Designing a minibinder against a DUF2007 domain-containing protein

The binder covers a surface where a helix of the target lies alongside a beta strand. Valine and isoleucine side chains from both elements form a nonpolar patch, with serine, asparagine and exposed backbone around its edges. The target is a DUF2007 domain-containing protein from Bacteroidota, and the sequence here may represent only one domain of it. The binder is a helical miniprotein of 76 residues.

Target sequence: MQKDWVLIYTTTNNNSAQIVKSVLGSEGINAVVVNKRDSMNLHLNNASVELYVKSNDAIKAVNIINKNEL

Starting binder sequence: SLEEEREFRKTVYALARIVLEGKKEGASADEILSRGVAYIEENGLDFNEYFPYVAHFFLQYSIERLEALVAEGEAQ

In silico complex, binder last:
């Protein structure tokens, strides 16, 4: 991830991450989902899905997630 | 390094305490997040490294989990 992107949400459920990405997108925030389960090759106990936004959007994104009870 | 790991843990526990105290006070999301960011800035810490912990604790930890984590840090 480029250094101007910051992690703001993690989940073990990729569907949850895609919902969050969609909600942020509807508010004009670009979010990137990174699925570490694929990169960690079957280490299911350590798998996580990460969602990144631009650092300038970080606080706004967290507020949107909170207001939508995600 | 052991010193870097110790400072990391100290920072993470401090951020958890900030979020916990804000939630127990009924502070707004903006106020809690601002307190977390202020701690990061005041201590010369990297935003991209540490804001994820503020966000994670605020969004995804119950007050009960935050209390347990803060208690663990105080036992250190």
């Amino acid at each position: 991830m480029q250094k101007d992107w910051v992690l703001i949400y993690t989940t073990t459920n990729n569907n949850s991450a895609q919902i969050v990405k969609s909600v942020l997108g509807s508010e004009g925030i670009n979010a990137v989902v990174v699925n570490k389960r694929d990169s960690m090759n079957l280490h299911l106990n350590n798998a996580s899905v990460e969602l990144y936004v631009k650092s300038n959007d970080a606080i706004k994104a967290v507020n949107i997630i909170n207001k939508n009870e995600l | 390094s052991l010193e870097e790991e110790r400072e990391f843990r100290k920072t993470v526990y401090a951020l958890a305490r900030i979020v916990l105290e804000g939630k127990k006070e009924g502070a707004s999301a903006d106020e809690i997040l601002s307190r977390g960011v202020a701690y990061i800035e005041e201590n010369g810490l990297d935003f991209n490294e540490y804001f994820p912990y503020v966000a994670h604790f605020f969004l995804q930890y119950s007050i009960e989990r935050l209390e347990a984590l803060v208690a663990e840090g105080e036992a250190q």

Every structure and every effect on binding described here is computed, not measured. Each variant is made from the best design so far, called the incumbent, and is compared with it. All changes are to the binder.

Phe58Tyr adds a hydroxyl to a ring in the binder's third helix that rests against Val62 and Asn66 of the target. The change is predicted to weaken binding, and the starting design stays. The variant has no reliable placement on the target, so the cause can only be inferred: the hydroxyl may be crowded, or may give up water without finding a hydrogen-bond partner.

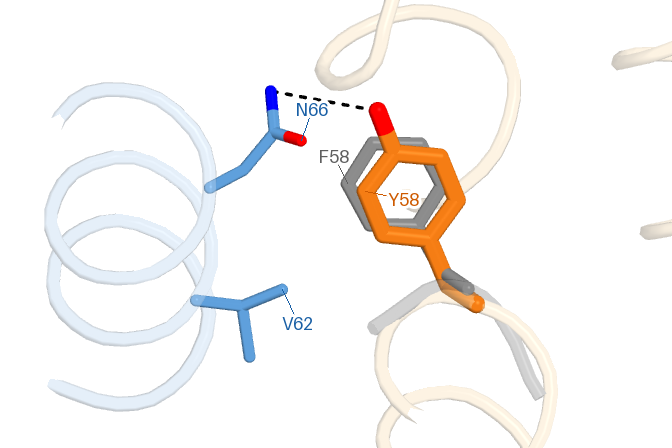
Phe58Tyr beside target Val62 and Asn66, with the old side chain in gray, the new one in orange and the target's residues in blue. Throughout, dashed lines are the polar contacts of just the one model drawn; only those that persist from model to model count as bonds in the text.

Lys24Arg exchanges one positive side chain for another in the binder's first helix, where the lysine has no lasting contact with the target. The result is a predicted gain, and this variant becomes the incumbent. The arginine makes no lasting contact either, so the interface does not explain the improvement.

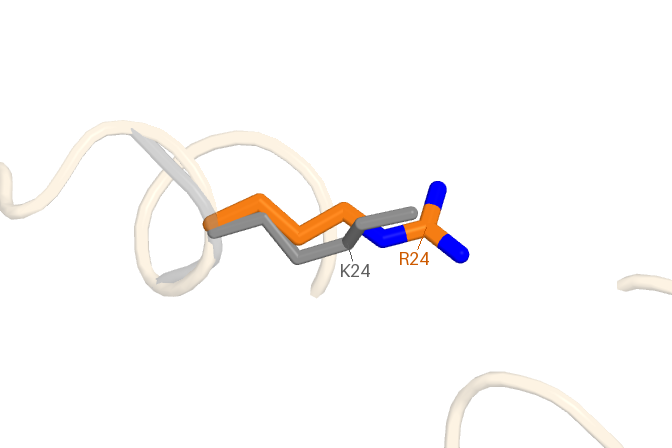
Lys24Arg, with no target residue near enough to be drawn.

Ala55Trp+Gln60Tyr puts two aromatic residues into the third helix. Binder Ala55 sits against target Ile8, while binder Gln60 lies on target Tyr9 and hydrogen-bonds to target Thr10, including its backbone. The pair brings a large predicted loss and is dropped. No dependable complex emerges. Tryptophan may well overfill the space of an alanine, but the effects of the two changes cannot be separated here.

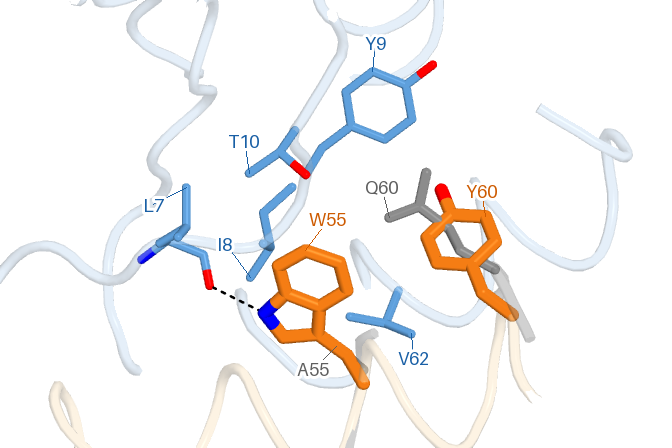
Ala55Trp+Gln60Tyr with target Leu7, Ile8, Tyr9, Thr10 and Val62.

Ala55Met changes only the alanine that touches target Ile8, giving it a long, flexible, nonpolar side chain. Binding is predicted to weaken greatly, and alanine stays. The binder's position on the target becomes uncertain. Since even an adaptable side chain is poorly tolerated, the third helix probably lies too close to the target here to admit much more than a methyl group.

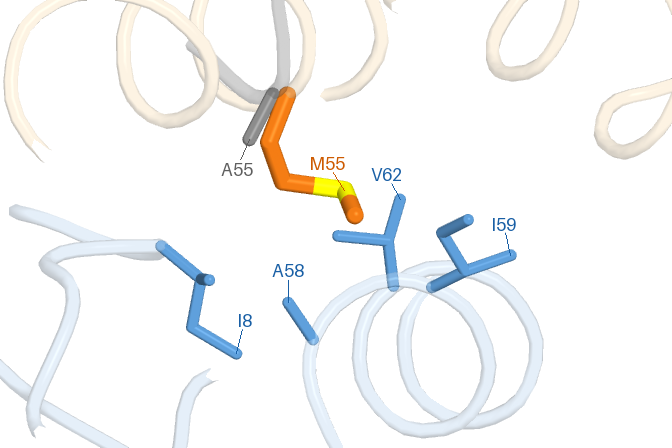
Ala55Met laid onto the earlier design's pose, with target Ile8, Ala58, Ile59 and Val62.

Leu59Met replaces a binder leucine that nestles among Val62, Ile65 and Asn66 on the target helix. The predicted loss is large, so the leucine is retained. The variant settles into no clear binding arrangement. The two side chains are similar in size and both nonpolar, which suggests that the branched shape of leucine matters at this spot.

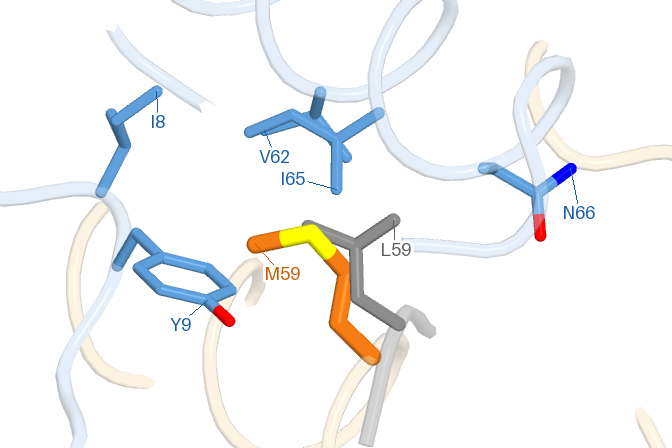
Leu59Met among target Ile8, Tyr9, Val62, Ile65 and Asn66.

Phe58Gly removes the whole side chain that lies against target Val62 and Asn66. This is predicted to weaken binding severely, and the incumbent stands. There is no trustworthy structure from which to read new contacts. Glycine offers no side-chain packing and tends to destabilize helices, and either property could be responsible.

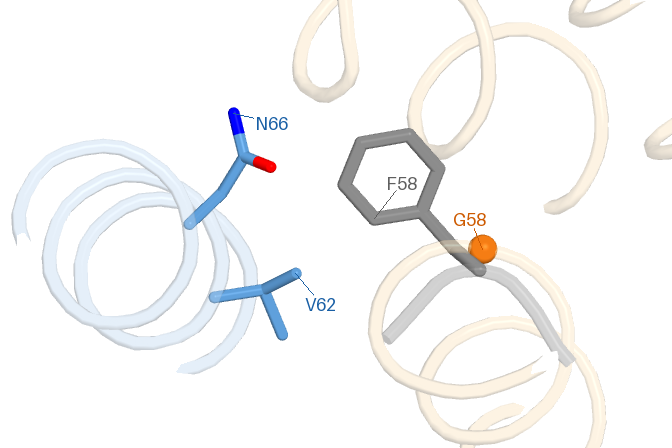
Phe58Gly superimposed on the earlier design's pose, beside target Val62 and Asn66.

Phe58Val trades the same ring, with its contacts to target Val62 and Asn66, for a short branched side chain. A predicted gain follows, and Val58 joins Arg24 in the incumbent. The valine only grazes target Val62. Elsewhere, binder Ala29 now meets target Asn66 and the backbone of binder Asp30 hydrogen-bonds to target Asn63, while binder Gln60 leaves target Tyr9. A compact side chain may let the second helix settle closer, avoiding both the bulk of tyrosine and the floppiness of glycine.

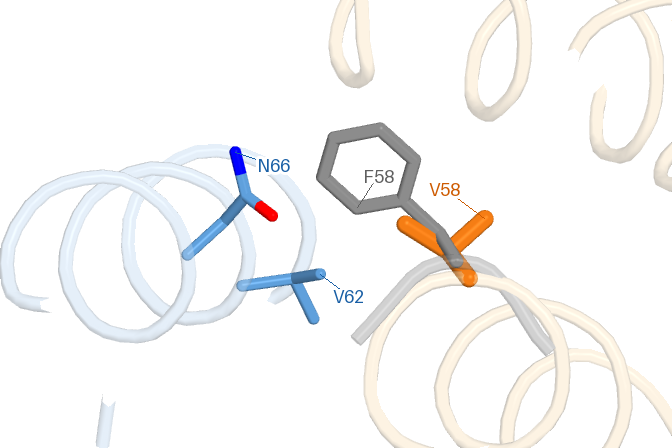
Phe58Val next to target Val62 and Asn66.

Gln60Asn shortens by one carbon a binder side chain that hydrogen-bonds to the backbone of target Thr10. It gives a large predicted loss and is not kept. The asparagine has no consistent partner on the target. Binder Asn48 also loses its contact with target Val6 and its hydrogen bond to target Ser55, while binder Tyr53 and Ala55 pick up target Leu44 and Val62, respectively. These scattered differences suggest a shift of the whole binder, which may matter more than the bond to Thr10.

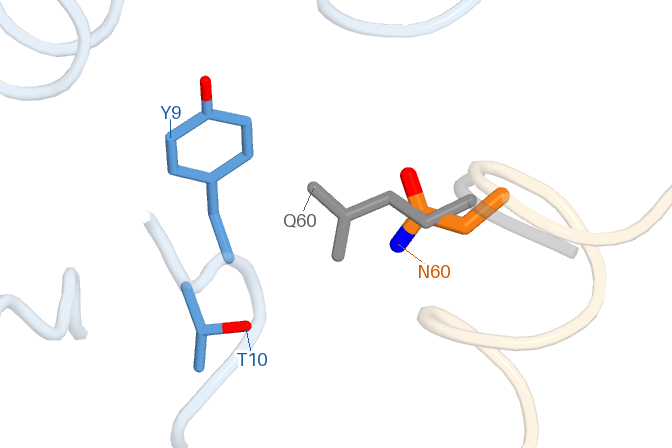
Gln60Asn near target Tyr9 and Thr10.

Leu33Tyr+Phe47Tyr alters two nonpolar binder residues. Leu33, in the second helix, touches target Val62, and Phe47, in the third, covers target Val6, Ser55 and Ala58. Together the changes are predicted to weaken binding sharply, and neither is carried forward. The variant cannot be placed with confidence. Extra bulk or a buried hydroxyl could be at fault at either position.

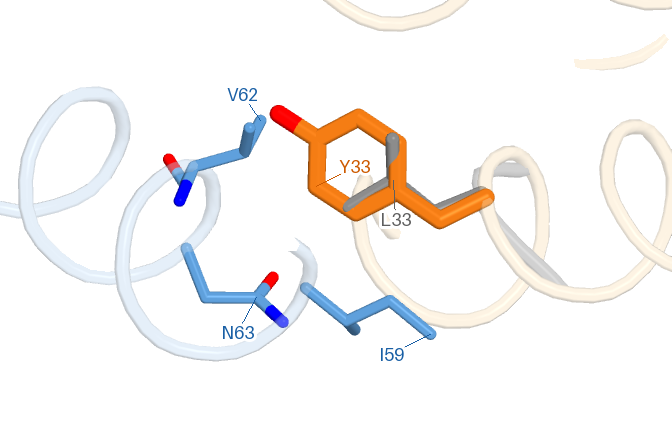
Leu33Tyr overlaid on the earlier design's pose, with target Ile59, Val62 and Asn63.

Leu33Phe puts a ring without a hydroxyl in place of the leucine on target Val62. The outcome is a large predicted loss, and Leu33 remains. No convincing bound structure is found. Phenylalanine is nonpolar like leucine, so the likelier problem is the size and flat shape of the ring, which would apply to tyrosine as well.

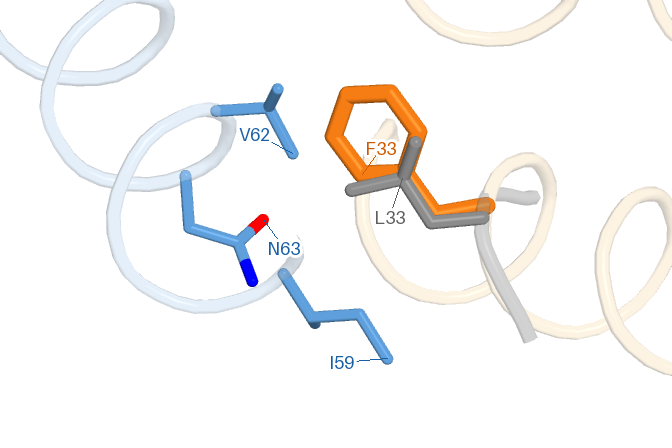
Leu33Phe facing target Ile59, Val62 and Asn63.

Val12Trp+Asn48Glu changes the first and third helices together. Binder Val12 touches target Leu42, while binder Asn48 hydrogen-bonds to target Ser55 and the backbone of target Lys3 and Trp5, and also rests on target Val6. The combination is predicted to strengthen binding, and both changes enter the incumbent. Trp12 has no persistent target contact, and Glu48 keeps only the hydrogen bond to Ser55. The contacts therefore do not account for the gain, and neither change can be credited alone.

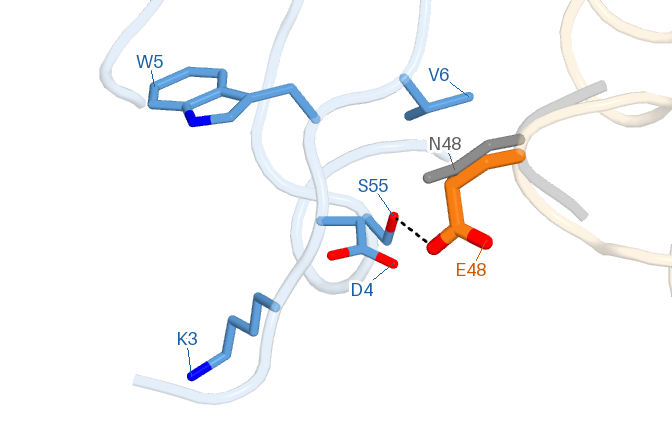
Asn48Glu with target Lys3, Asp4, Trp5, Val6 and Ser55.

Ala29Pro alters a residue near the start of the binder's second helix that leans on target Asn66. Predicted binding falls steeply, so alanine is kept. The variant has no well-defined position on the target. Proline is often tolerated at the start of a helix, but here its ring may crowd the target or distort the backbone that approaches target Asn63.

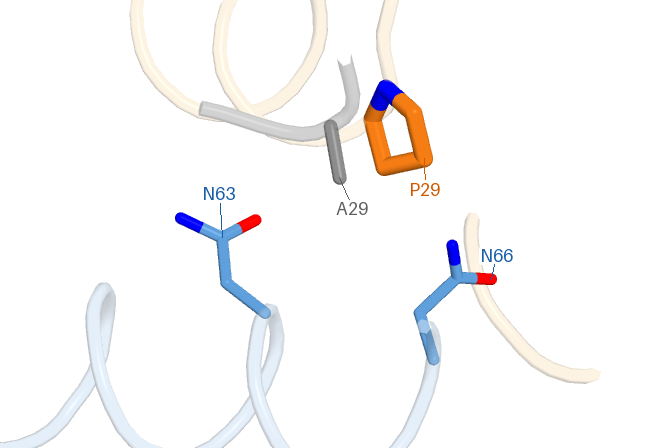
Ala29Pro beside target Asn63 and Asn66.

Glu48Trp puts a large aromatic side chain where the binder's glutamate hydrogen-bonds to target Ser55. The variant shows a large predicted loss and is set aside. The tryptophan lies against target Lys3, Val6 and Ser55 and hydrogen-bonds to the Lys3 backbone. However, binder Asp30 loses its hydrogen bonds to target Asn63, and binder Phe47 comes away from target Ala58. Making room for the ring seems to pry other parts of the interface apart, so richer local contact can come at a net cost.

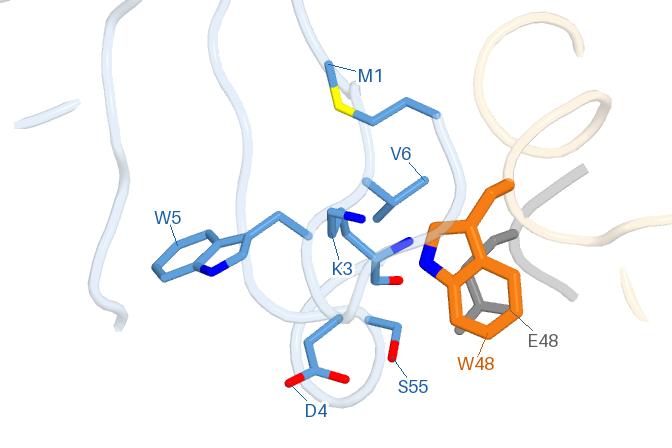
Glu48Trp with target Met1, Lys3, Asp4, Trp5, Val6 and Ser55.

Asp30Thr replaces a charged residue in the second helix that hydrogen-bonds to target Asn63 through both side chain and backbone. It yields a predicted gain and is carried forward. Threonine keeps a hydrogen bond to Asn63 and adds packing against target Ile59. Binder Ala55 also reaches target Val62, while binder Gln60 loses its bond to the backbone of target Thr10, which thus appears dispensable. Threonine probably suits this edge of the patch because it offers a hydroxyl to the polar neighbor and a methyl group to the nonpolar one.

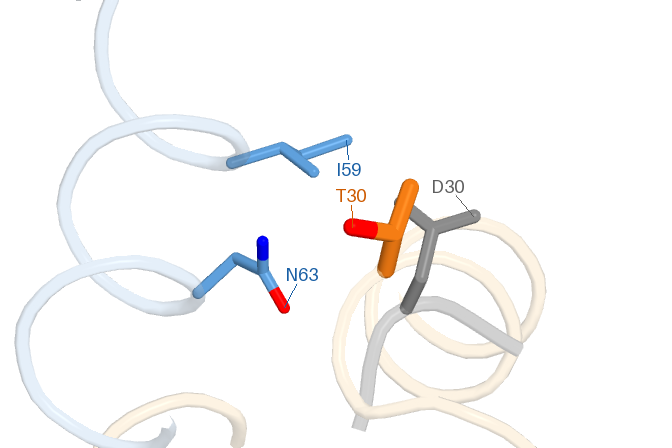
Asp30Thr next to target Ile59 and Asn63.

Leu59Phe brings an aromatic ring to the binder position that contacts target Val62, Ile65 and Asn66. It is predicted to weaken binding greatly, and the incumbent is unchanged. The modelled complex is too uncertain to give contacts. Taken with the methionine variant, this suggests a site fitted to the shape of leucine, where being nonpolar is not enough.

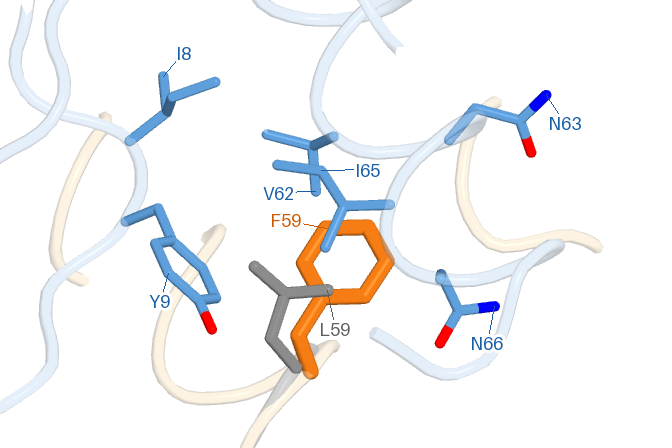
Leu59Phe laid onto the earlier design's pose, among target Ile8, Tyr9, Val62, Asn63, Ile65 and Asn66.

Val37Trp enlarges a residue of the second helix that touches target Ile59. This comes out as a predicted loss, and valine stays. The tryptophan still touches Ile59 and finds no further partner. The contacts give no clear cause, though the added bulk may be awkward to accommodate.

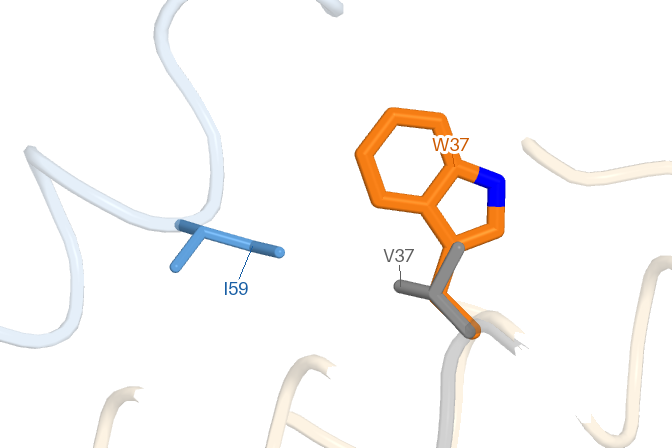
Val37Trp against target Ile59.

Pro52Asp introduces a negative charge where a proline of the third helix lies on Val6 and Leu7 of the target strand. A large predicted loss results, and the proline is retained. The aspartate keeps the contact with Leu7 but loses Val6. The proline ring probably serves as a compact nonpolar surface against the strand, where a carboxylate would be costly to shield from water.

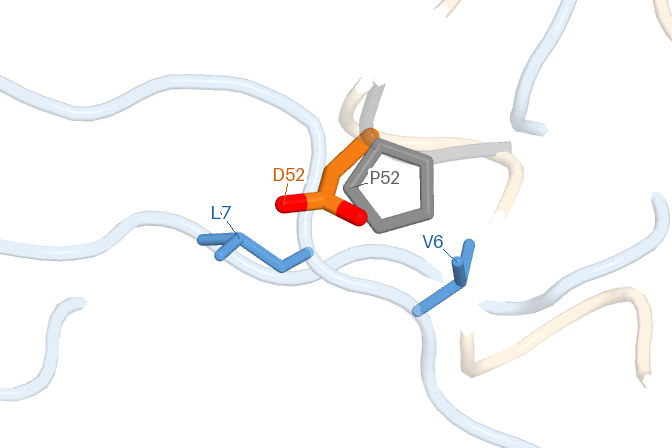
Pro52Asp beside target Val6 and Leu7.

Glu48Asp keeps the charge but shortens a binder side chain that, in the current incumbent, rests against target Lys3. The change is predicted to weaken binding and is not adopted. The aspartate only brushes target Trp5, Val6 and Ser55. Glutamate may have the reach to meet the target's loop without the disruptive bulk of tryptophan.

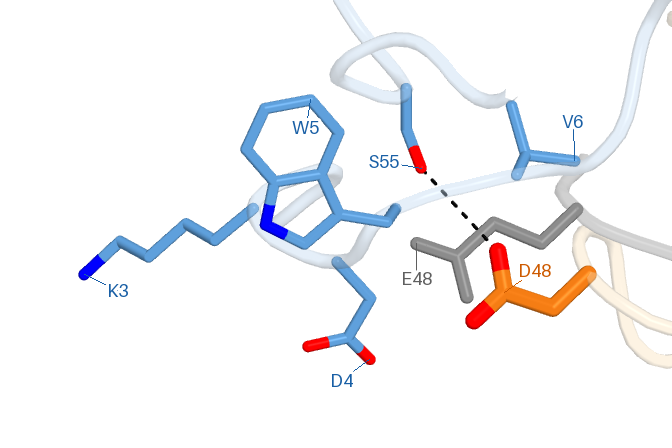
Glu48Asp with target Lys3, Asp4, Trp5, Val6 and Ser55.

The best design overall is Val12Trp+Lys24Arg+Asp30Thr+Asn48Glu+Phe58Val. It shows a large predicted gain over the starting binder, and its interface is modelled with confidence.

Final binder sequence: SLEEEREFRKTWYALARIVLEGKREGASATEILSRGVAYIEENGLDFEEYFPYVAHFVLQYSIERLEALVAEGEAQ

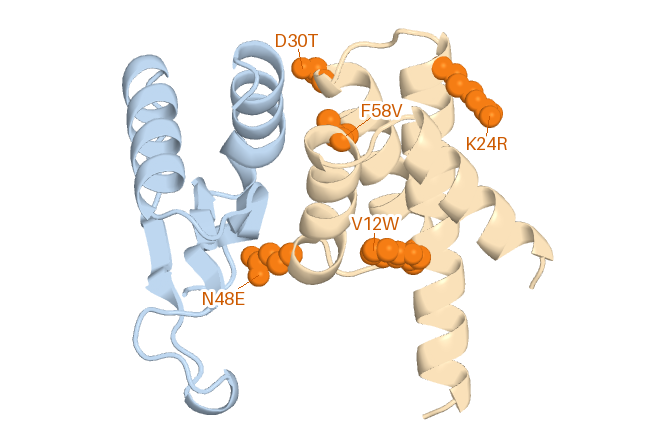
The whole final complex, with the target in pale blue, the binder in pale orange and the side chains that differ from the start as orange spheres.

The predictions favor a binder that covers this target's nonpolar patch with closely fitted side chains from two helices. On the third helix, Phe47 covers target Val6, Ser55 and Ala58, and Phe51 spans target Val6, Ile8, Ala58, Ile59 and Val62. The case for these two rings rests mainly on their contacts, since neither is changed alone. Around them, the favored binder residues are proline at 52 against the target strand, a small alanine at 55 against target Ile8 and Val62, and leucine at 59 against the target helix. On the second helix, Leu33 and Val37 supply branched nonpolar packing on target Ile59, with Leu33 also reaching target Val62.

At the edges, the predictions favor alanine at binder position 29 beside target Asn66, threonine at 30 to serve both target Ile59 and Asn63, and a compact valine at 58. At binder position 48, glutamate fares better than aspartate or tryptophan. Binder Arg24 and Trp12 are retained without an evident role at the interface, and Trp12 is never assessed apart from Glu48. The binder changes to avoid are aromatic rings at 33, 37 and 59, methionine at 55 or 59, aspartate at 52, proline at 29, glycine or tyrosine at 58, and asparagine at 60. Across this surface, the predictions reward a matching shape more than added bulk.